# Minibinder swaps against a phage tail assembly chaperone

The target was the phage tail assembly chaperone from Acinetobacter tandoii.

Target sequence: MNTANAIALPNLASLFLAAADNREIETHEIEGLGKVGIKKLSIAARDEWVASEKHSTICLLQNAVCDPDTGSLVLKEIELERLKELPTTIVDSLIEKIFKHNGMKTVKDLREEQQSEELKNSKADQS

Starting binder sequence: DDPVYRAMERALEKLLAKVGEIPAEEAWLKMFDIVAPLFEEFGEDDPDVAELKAILRRFKELSERPEDTREEQKALVREMIRVVRRIRRRAAQ

Predicted structure:
Amino acid sequence: MNTANAIALPNLASLFLAAADNREIETHEIEGLGKVGIKKLSIAARDEWVASEKHSTICLLQNAVCDPDTGSLVLKEIELERLKELPTTIVDSLIEKIFKHNGMKTVKDLREEQQSEELKNSKADQS
Amino acid sequence: DDPVYRAMERALEKLLAKVGEIPAEEAWLKMFDIVAPLFEEFGEDDPDVAELKAILRRFKELSERPEDTREEQKALVREMIRVVRRIRRRAAQ
């Protein structure tokens, strides 16, 4: 059942289709870069990352970092040699945001998750 | 000593049982999701990461063939498990 604002929505089916098709963009403020968008990776972007042997980190950035308003993959417009000059701290921060936005976890995140699961399982075994 | 790698192995073992029962594209995405954290952790120059990527590429190649490549697909998942075990042993040193 729609809320009191149902008149403003075109229809429920249209809303569901938009949500299912939406490659959601998260906006972040990055020191030195300003406002950037992080886009969900397409299947093609994952394929490209798997196929890349050189500069695979830059490949990942180019397929996920976007203009937060338009979704345009703005790092594809920048020369590779310029992208190689990005500070490691900025690159690491962007990769972390890409992972989180895509439901991907770093090894550190998985380690923390496993420690929490082991504690919960240990309590269950002791009960 | 790091249970994260063992959890990856267990997830791949569960996936191995599903090869041929779920669409190959779904299996590929699950393989990718399980091991992608290692791409970030060890980087593009790591030979084990390179091997994991090669396994993913080969799995996709096999899945696009017109003949039944189920057994070859399973063998690749087993290879991926072996690589994760090797990484686990490296990390324990």
């Amino acid at each position: 059942m729609n809320t009191a604002n149902a008149i403003a929505l075109p229809n429920l089916a249209s809303l569901f289709l938009a949500a299912a098709d939406n490659r959601e963009i998260e906006t972040h403020e990055i020191e030195g870069l300003g406002k950037v968008g992080i886009k969900k990776l397409s299947i093609a972007a994952r394929d490209e990352w798997v196929a890349s042997e050189k500069h695979s980190t830059i490949c990942l950035l180019q397929n996920a970092v976007c203009d937060p308003d338009t979704g345009s993959l703005v790092l594809k417009e920048i020369e590779l040699e310029r992208l190689k000059e990005l500070p490691t701290t900025i690159v690491d921060s962007l990769i972390e945001k890409i992972f989180k936005h895509n439901g991907m976890k770093t090894v550190k995140d998985l380690r923390e998750e496993q420690q929490s699961e082991e504690l919960k399982n240990s309590k269950a075994d002791q009960s | 000593d790091d249970p994260v790698y063992r959890a990856m192995e267990r997830a791949l073992e569960k996936l191995l049982a599903k090869v041929g029962e779920i669409p190959a594209e779904e299996a590929w995405l699950k393989m990718f999701d399980i091991v992608a954290p290692l791409f970030e952790e060890f980087g593009e120059d790591d030979p084990d990461v390179a091997e994991l990527k090669a396994i993913l590429r080969r799995f996709k190649e096999l899945s696009e063939r017109p003949e039944d490549t189920r057994e070859e697909q399973k063998a690749l998942v087993r290879e991926m498990i072996r690589v994760v075990r090797r990484i686990r042993r490296r990390a324990a040193q």

All structures and effects here came from comparing computed predictions, and none was measured.

## Step 1: F32W/E41K

For the F32W/E41K variant, we expected weaker binding than for the starting sequence. Binder W32 covered the same target residues as the phenylalanine had: R46, W49, V50 and M104. K41 still touched target V107 but brought a positive charge near target R111, a possible source of repulsion.

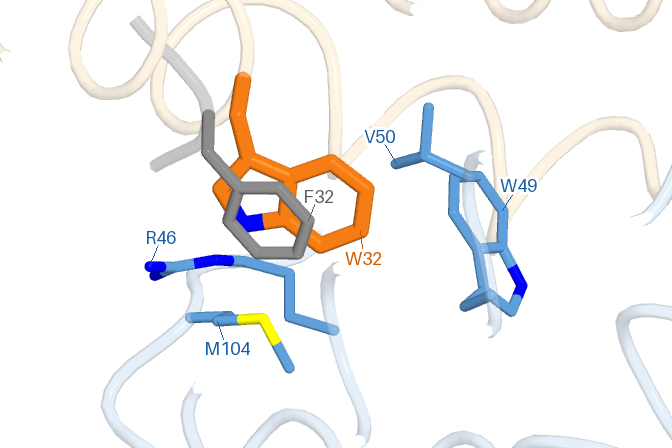
F32W beside target R46, W49, V50 and M104, with the old side chain gray, the new one orange and target residues blue. Only one of the repeated predictions is pictured each time, with dashes for its possible hydrogen bonds; only those that persist from model to model count as bonds in the text.

## Step 2: V4S/F32Y

Introducing V4S/F32Y gave much looser predicted binding. The complex could not be modelled reliably, so the new contacts were unknown. Binder V4 had rested against target L110 and R111, where a small, polar serine would offer less nonpolar surface, while Y32 added a hydroxyl to an interface ring.

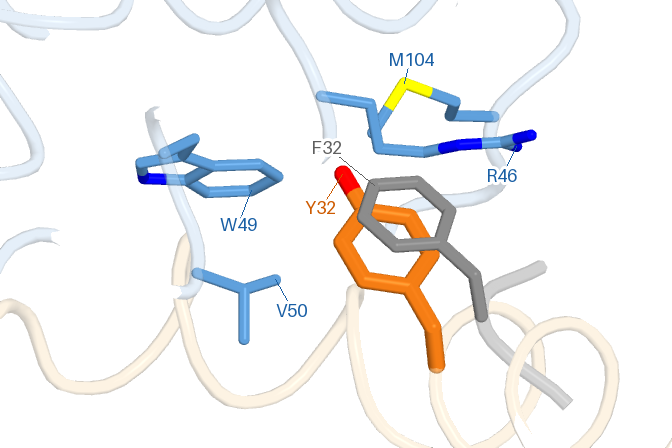
F32Y with target R46, W49, V50 and M104.

## Step 3: K18E/A36I

K18E/A36I seemed favorable to predicted binding. Binder A36, in the second helix, had only grazed target W49 and M104, whereas isoleucine packed against both and reached F99, plausibly filling a hydrophobic gap. Position 18 had no lasting target contact with either side chain. Both swaps entered the parent sequence, the best design so far.

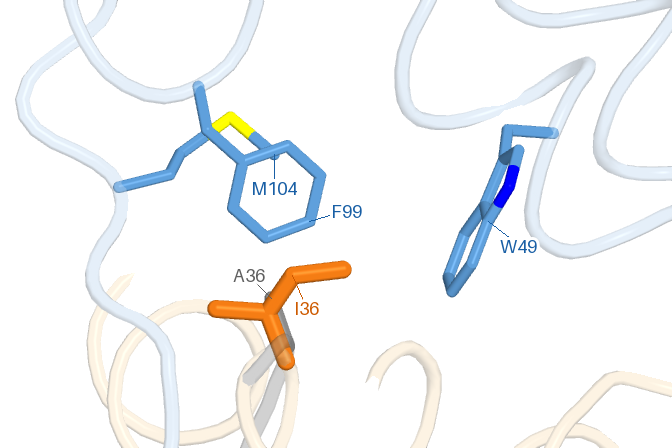
A36I with target W49, F99 and M104.

## Step 4: D2L/K53A

With D2L/K53A applied, the hold on the target was predicted to weaken sharply. Leucine gave up binder D2's salt bridge to target R111. In the third helix, K53 had hydrogen-bonded to target S56 and the S52 backbone, but the short alanine only met H55. Binder E44 also lost its bonds to the target backbone.

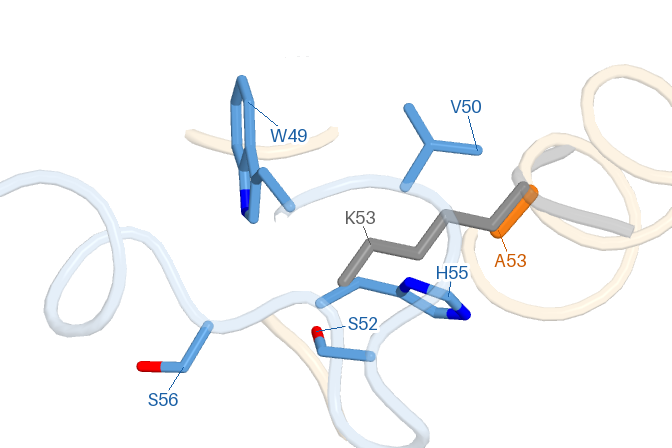
K53A with target W49, V50, S52, H55 and S56.

## Step 5: D2E/K53R

We expected the D2E/K53R variant to bind on par with the parent sequence, and it was not kept. Both swaps preserved charge and the main contacts: binder E2 paired with target R111, and R53 bonded to target S52 and S56.

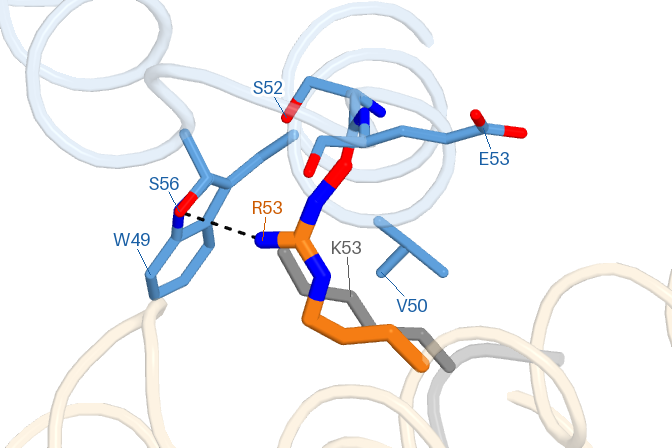
K53R with target W49, V50, S52, E53 and S56.

## Step 6: V4T/E41I

Introducing V4T/E41I loosened predicted binding considerably. Binder T4 stayed against target L110 and hydrogen-bonded to R111, while I41 still touched target V107. Despite some new contacts elsewhere, binder P37 came away from target K105, T106 and V107, suggesting a less favorable seating.

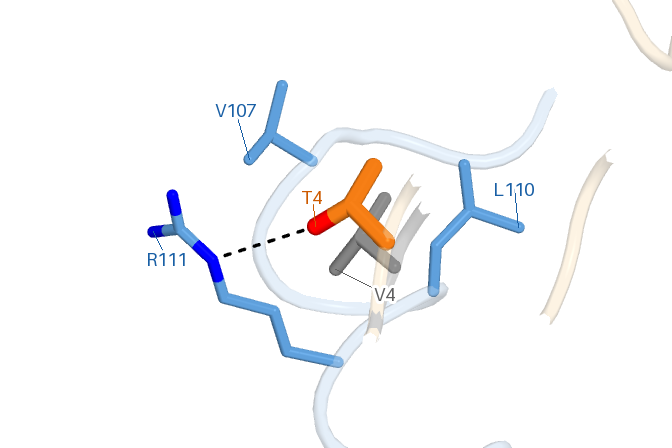
V4T with target V107, L110 and R111, the old binder laid onto the new pose.

## Step 7: E25D/K53A

E25D/K53A appeared strongly unfavorable to predicted binding, and no dependable pose emerged. Binder E25 had touched target I43, and aspartate shortened its reach. K53A had now featured in two large declines, hinting that alanine was too small here.

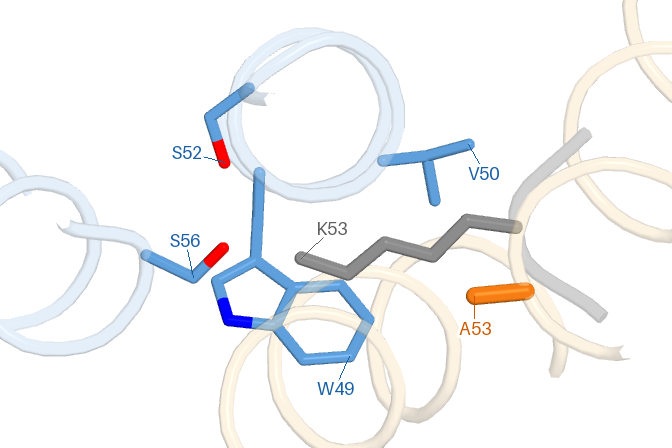
K53A with target W49, V50, S52 and S56, the variant laid onto the earlier design's pose.

## Step 8: D2W/F39I

With D2W/F39I applied, binding was expected to weaken. Binder W2 found no stable contact to replace the salt bridge with target R111. I39 still met target W49, though without an aromatic face to offer it. Either change could have contributed.

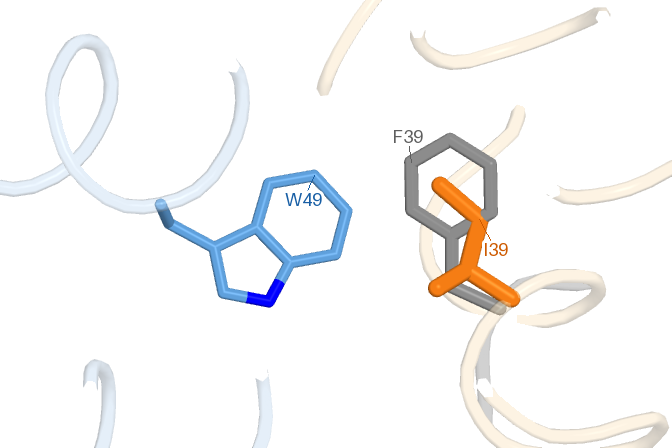
F39I beside target W49.

## Step 9: E44R/R57A

For the E44R/R57A variant, we expected weaker binding than for the parent sequence. Binder E44, in a loop, had hydrogen-bonded to target H55 and S56, whereas arginine merely leaned on K54 and H55. A57 lost binder R57's packing against target V50 and A51 and its bond to the V50 backbone.

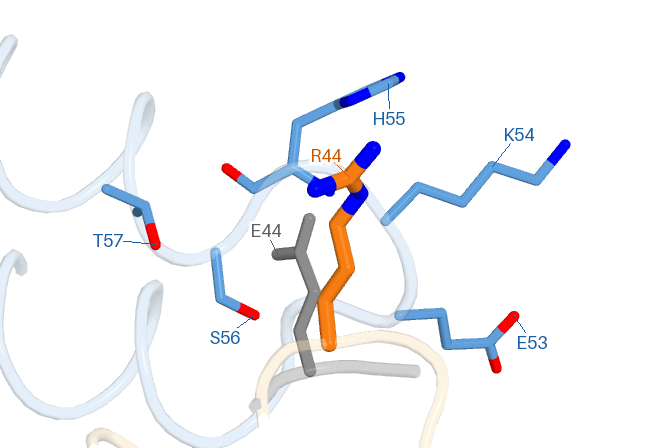
E44R with target residues E53 through T57.

## Step 10: E25I/E44Q

Introducing E25I/E44Q gave looser predicted binding. Binder I25 lost the contact with target I43. The uncharged Q44 kept the bonds to the backbone of target H55 and S56, but not the additional bond to the S56 side chain.

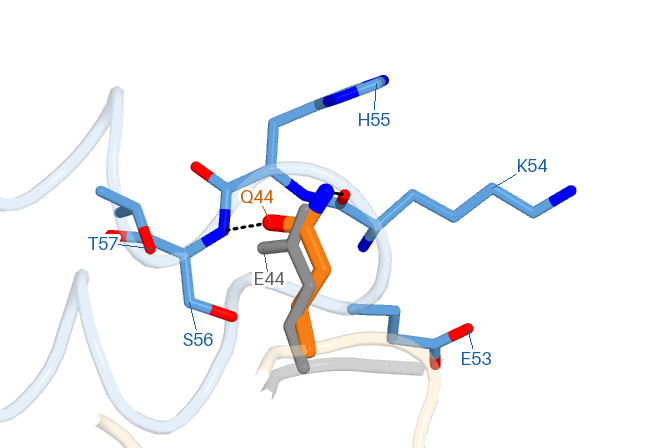
E44Q with target residues E53 through T57.

## Step 11: L38D/E44W

L38D/E44W seemed highly unfavorable to predicted binding, and the model could not place the binder with confidence. Binder L38 had only brushed target V107, but aspartate tends to destabilize helices. A bulky W44 may also have fitted poorly beside target H55 and S56.

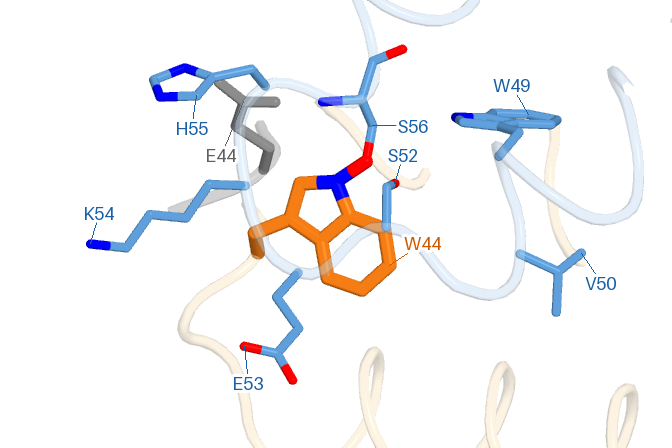
E44W with target W49, V50 and S52 through S56.

## Step 12: E41Y/K53E

With E41Y/K53E applied, predicted binding weakened greatly, again without a trustworthy pose. Binder Y41 added bulk where glutamate had met target V107. At binder position 53, glutamate could not donate the hydrogen bonds that lysine had made to target S52 and S56.

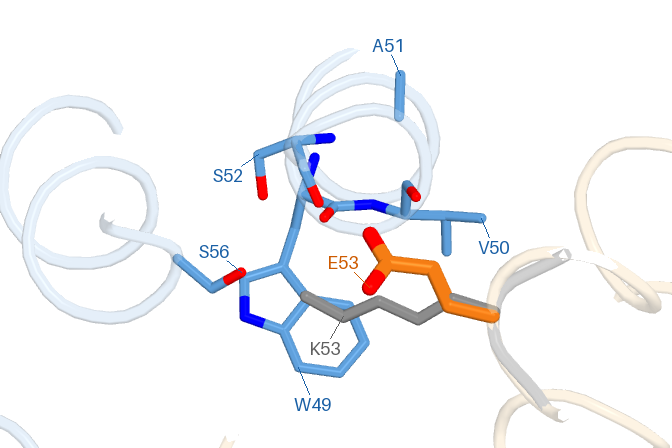
K53E with target W49, V50, A51, S52 and S56, the variant laid onto the earlier design's pose.

## Step 13: F39L/K53P

We expected the F39L/K53P variant to bind far more weakly than the parent sequence. Binder L39 kept the contact with target W49, but P53 lost lysine's hydrogen bonds and scarcely reached target V50. Proline may also have distorted the third helix.

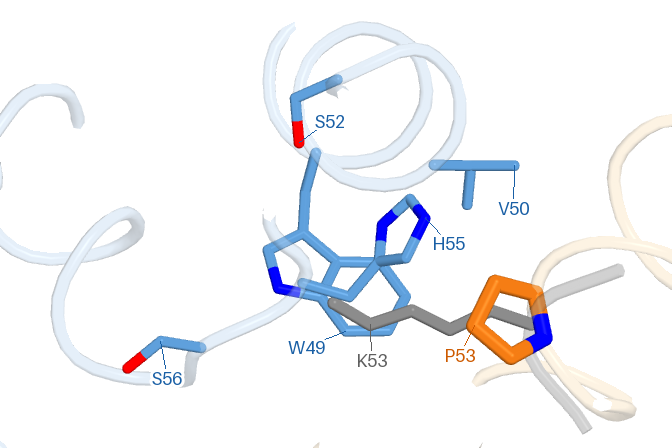
K53P with target W49, V50, S52, H55 and S56.

## Step 14: F39W/A50R

Introducing F39W/A50R gave much tighter predicted binding. Binder F39 had packed only against target W49, while tryptophan also reached T57, L60 and F99 and hydrogen-bonded to S56. Its larger ring and NH group seemed to suit a hydrophobic pocket with a polar rim. Binder position 50 had no consistent target contact before or after, making W39 the likelier cause. Both swaps joined the parent sequence.

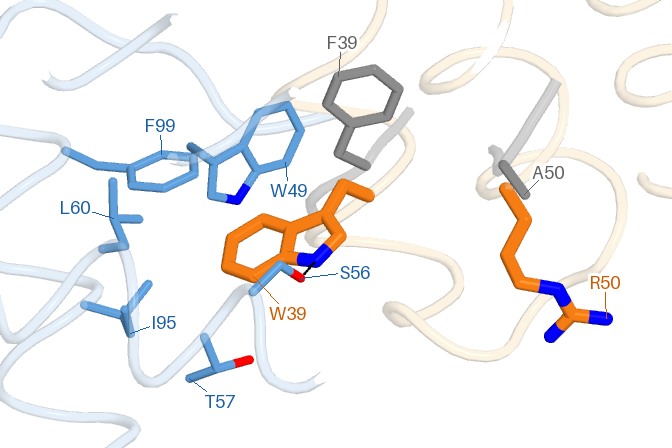
F39W/A50R with target W49, S56, T57, L60, I95 and F99.

## Step 15: D2E/E44I

D2E/E44I appeared strongly unfavorable to predicted binding. Binder E2 kept the salt bridge to target R111, as in step 5, which pointed toward E44I. Isoleucine replaced hydrogen bonds to target S56 and T57 with packing alone, and binder W39 lost touch with T57. The branched side chain may have crowded this polar spot.

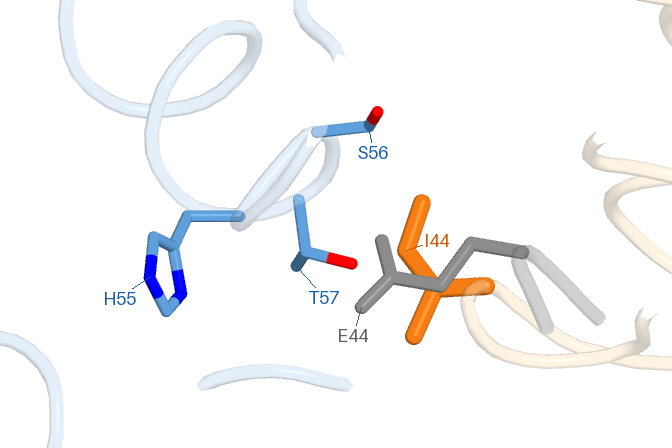
E44I with target H55, S56 and T57.

## Step 16: A7T/K53F

With A7T/K53F applied, binding was expected to strengthen. Binder A7 had just skimmed target Q114, and threonine formed a hydrogen bond to it. F53 gave up lysine's bonds to target W49 and S52 but kept packing against W49 and V50. With W39 present, a broad nonpolar ring apparently sufficed here, although the gain could not be assigned to either swap. Both were carried into the parent sequence.

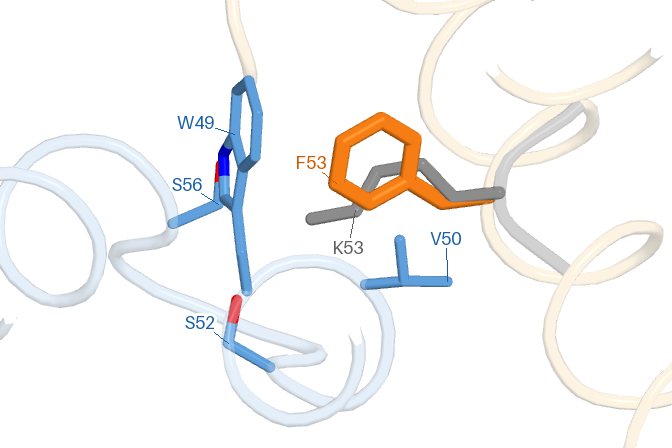
K53F with target W49, V50, S52 and S56.

## Step 17: F32Y/L38M

For the F32Y/L38M variant, we expected binding level with that of the parent sequence, which stayed unchanged. Binder Y32 still packed against target R46, W49 and V50, and M38 remained at the fringe of target V107. Tolerance of tyrosine here suggested that V4S had been the larger problem in step 2.

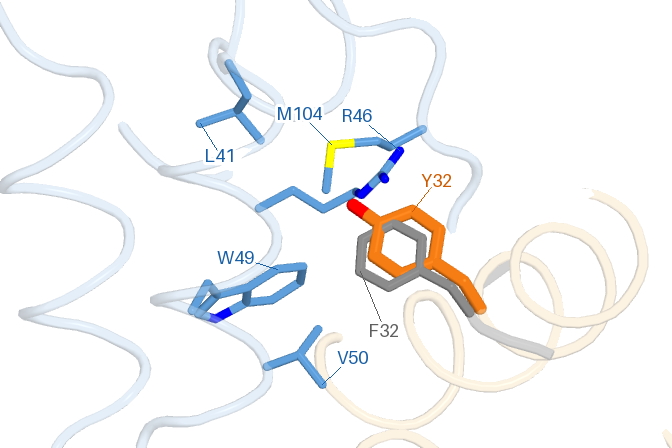
F32Y with target L41, R46, W49, V50 and M104.

## Step 18: E44A/L56M

Introducing E44A/L56M left predicted binding steady, and the pair was not adopted. Binder M56 took over leucine's contact with target V50. A44 lost all the hydrogen bonds to target S56 and T57, while binder W28 and F32 picked up target D47 and M104, respectively. Those bonds thus looked dispensable in this background, and their loss alone did not explain the earlier declines with swaps at position 44.

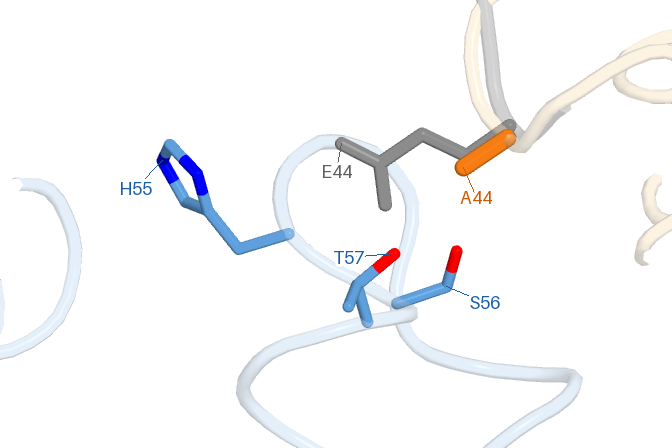
E44A with target H55, S56 and T57.

## Step 19: W39I/E41V

W39I/E41V seemed very unfavorable to predicted binding. Binder W39 had engaged target W49, S56, T57, L60, I95 and F99, and isoleucine retained only W49. V41 still touched target V107, so the vacated pocket was the more probable cause.

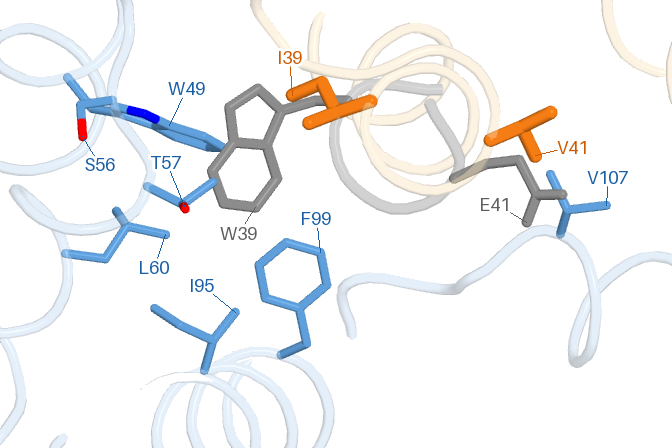
W39I/E41V with target W49, S56, T57, L60, I95, F99 and V107.

## The resulting design

The best design was the parent sequence from step 16, carrying A7T/K18E/A36I/F39W/A50R/K53F. Its interface was modelled with confidence, and it was predicted to bind far better than the starting binder.

Final sequence: DDPVYRTMERALEKLLAEVGEIPAEEAWLKMFDIVIPLWEEFGEDDPDVRELFAILRRFKELSERPEDTREEQKALVREMIRVVRRIRRRAAQ

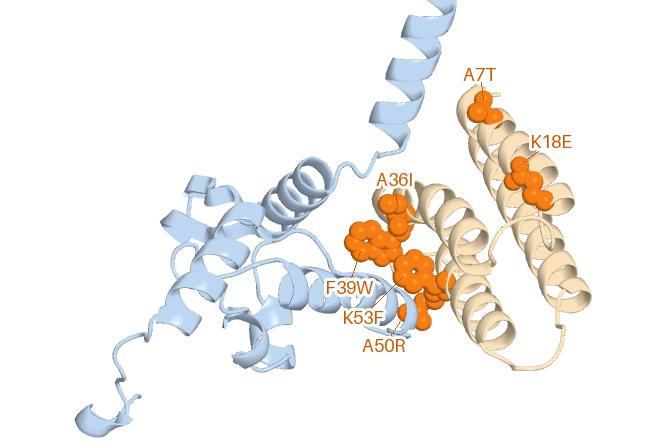
The whole final complex, with the target pale blue, the binder pale orange and side chains differing from the start as orange spheres.

## What this target wants from a binder

The predictions favored extensive nonpolar packing around target W49 and V50. The strongest case was for tryptophan at binder position 39, reaching target L60, I95 and F99 while bonding to S56. Around it, they favored isoleucine at 36, phenylalanine or tyrosine at 32, and a large side chain at 53: phenylalanine in the best design, lysine or arginine earlier. Binder W28, L56 and R57 also covered target V50, and K60 paired with target D47.

Along target residues 105 to 114, the favored designs had an acidic binder residue at 2 for target R111, valine at 4 and proline at 37 against target L110, and threonine at 7 for target Q114.

The predictions argued against aliphatic residues at binder position 39, polar ones at 4, and alanine, proline or glutamate at 53. Position 44 accepted glutamate or alanine, while arginine, glutamine, tryptophan and isoleucine accompanied declines, as did every replacement of binder E41. Because all swaps came in pairs, these single-position preferences remained inferences.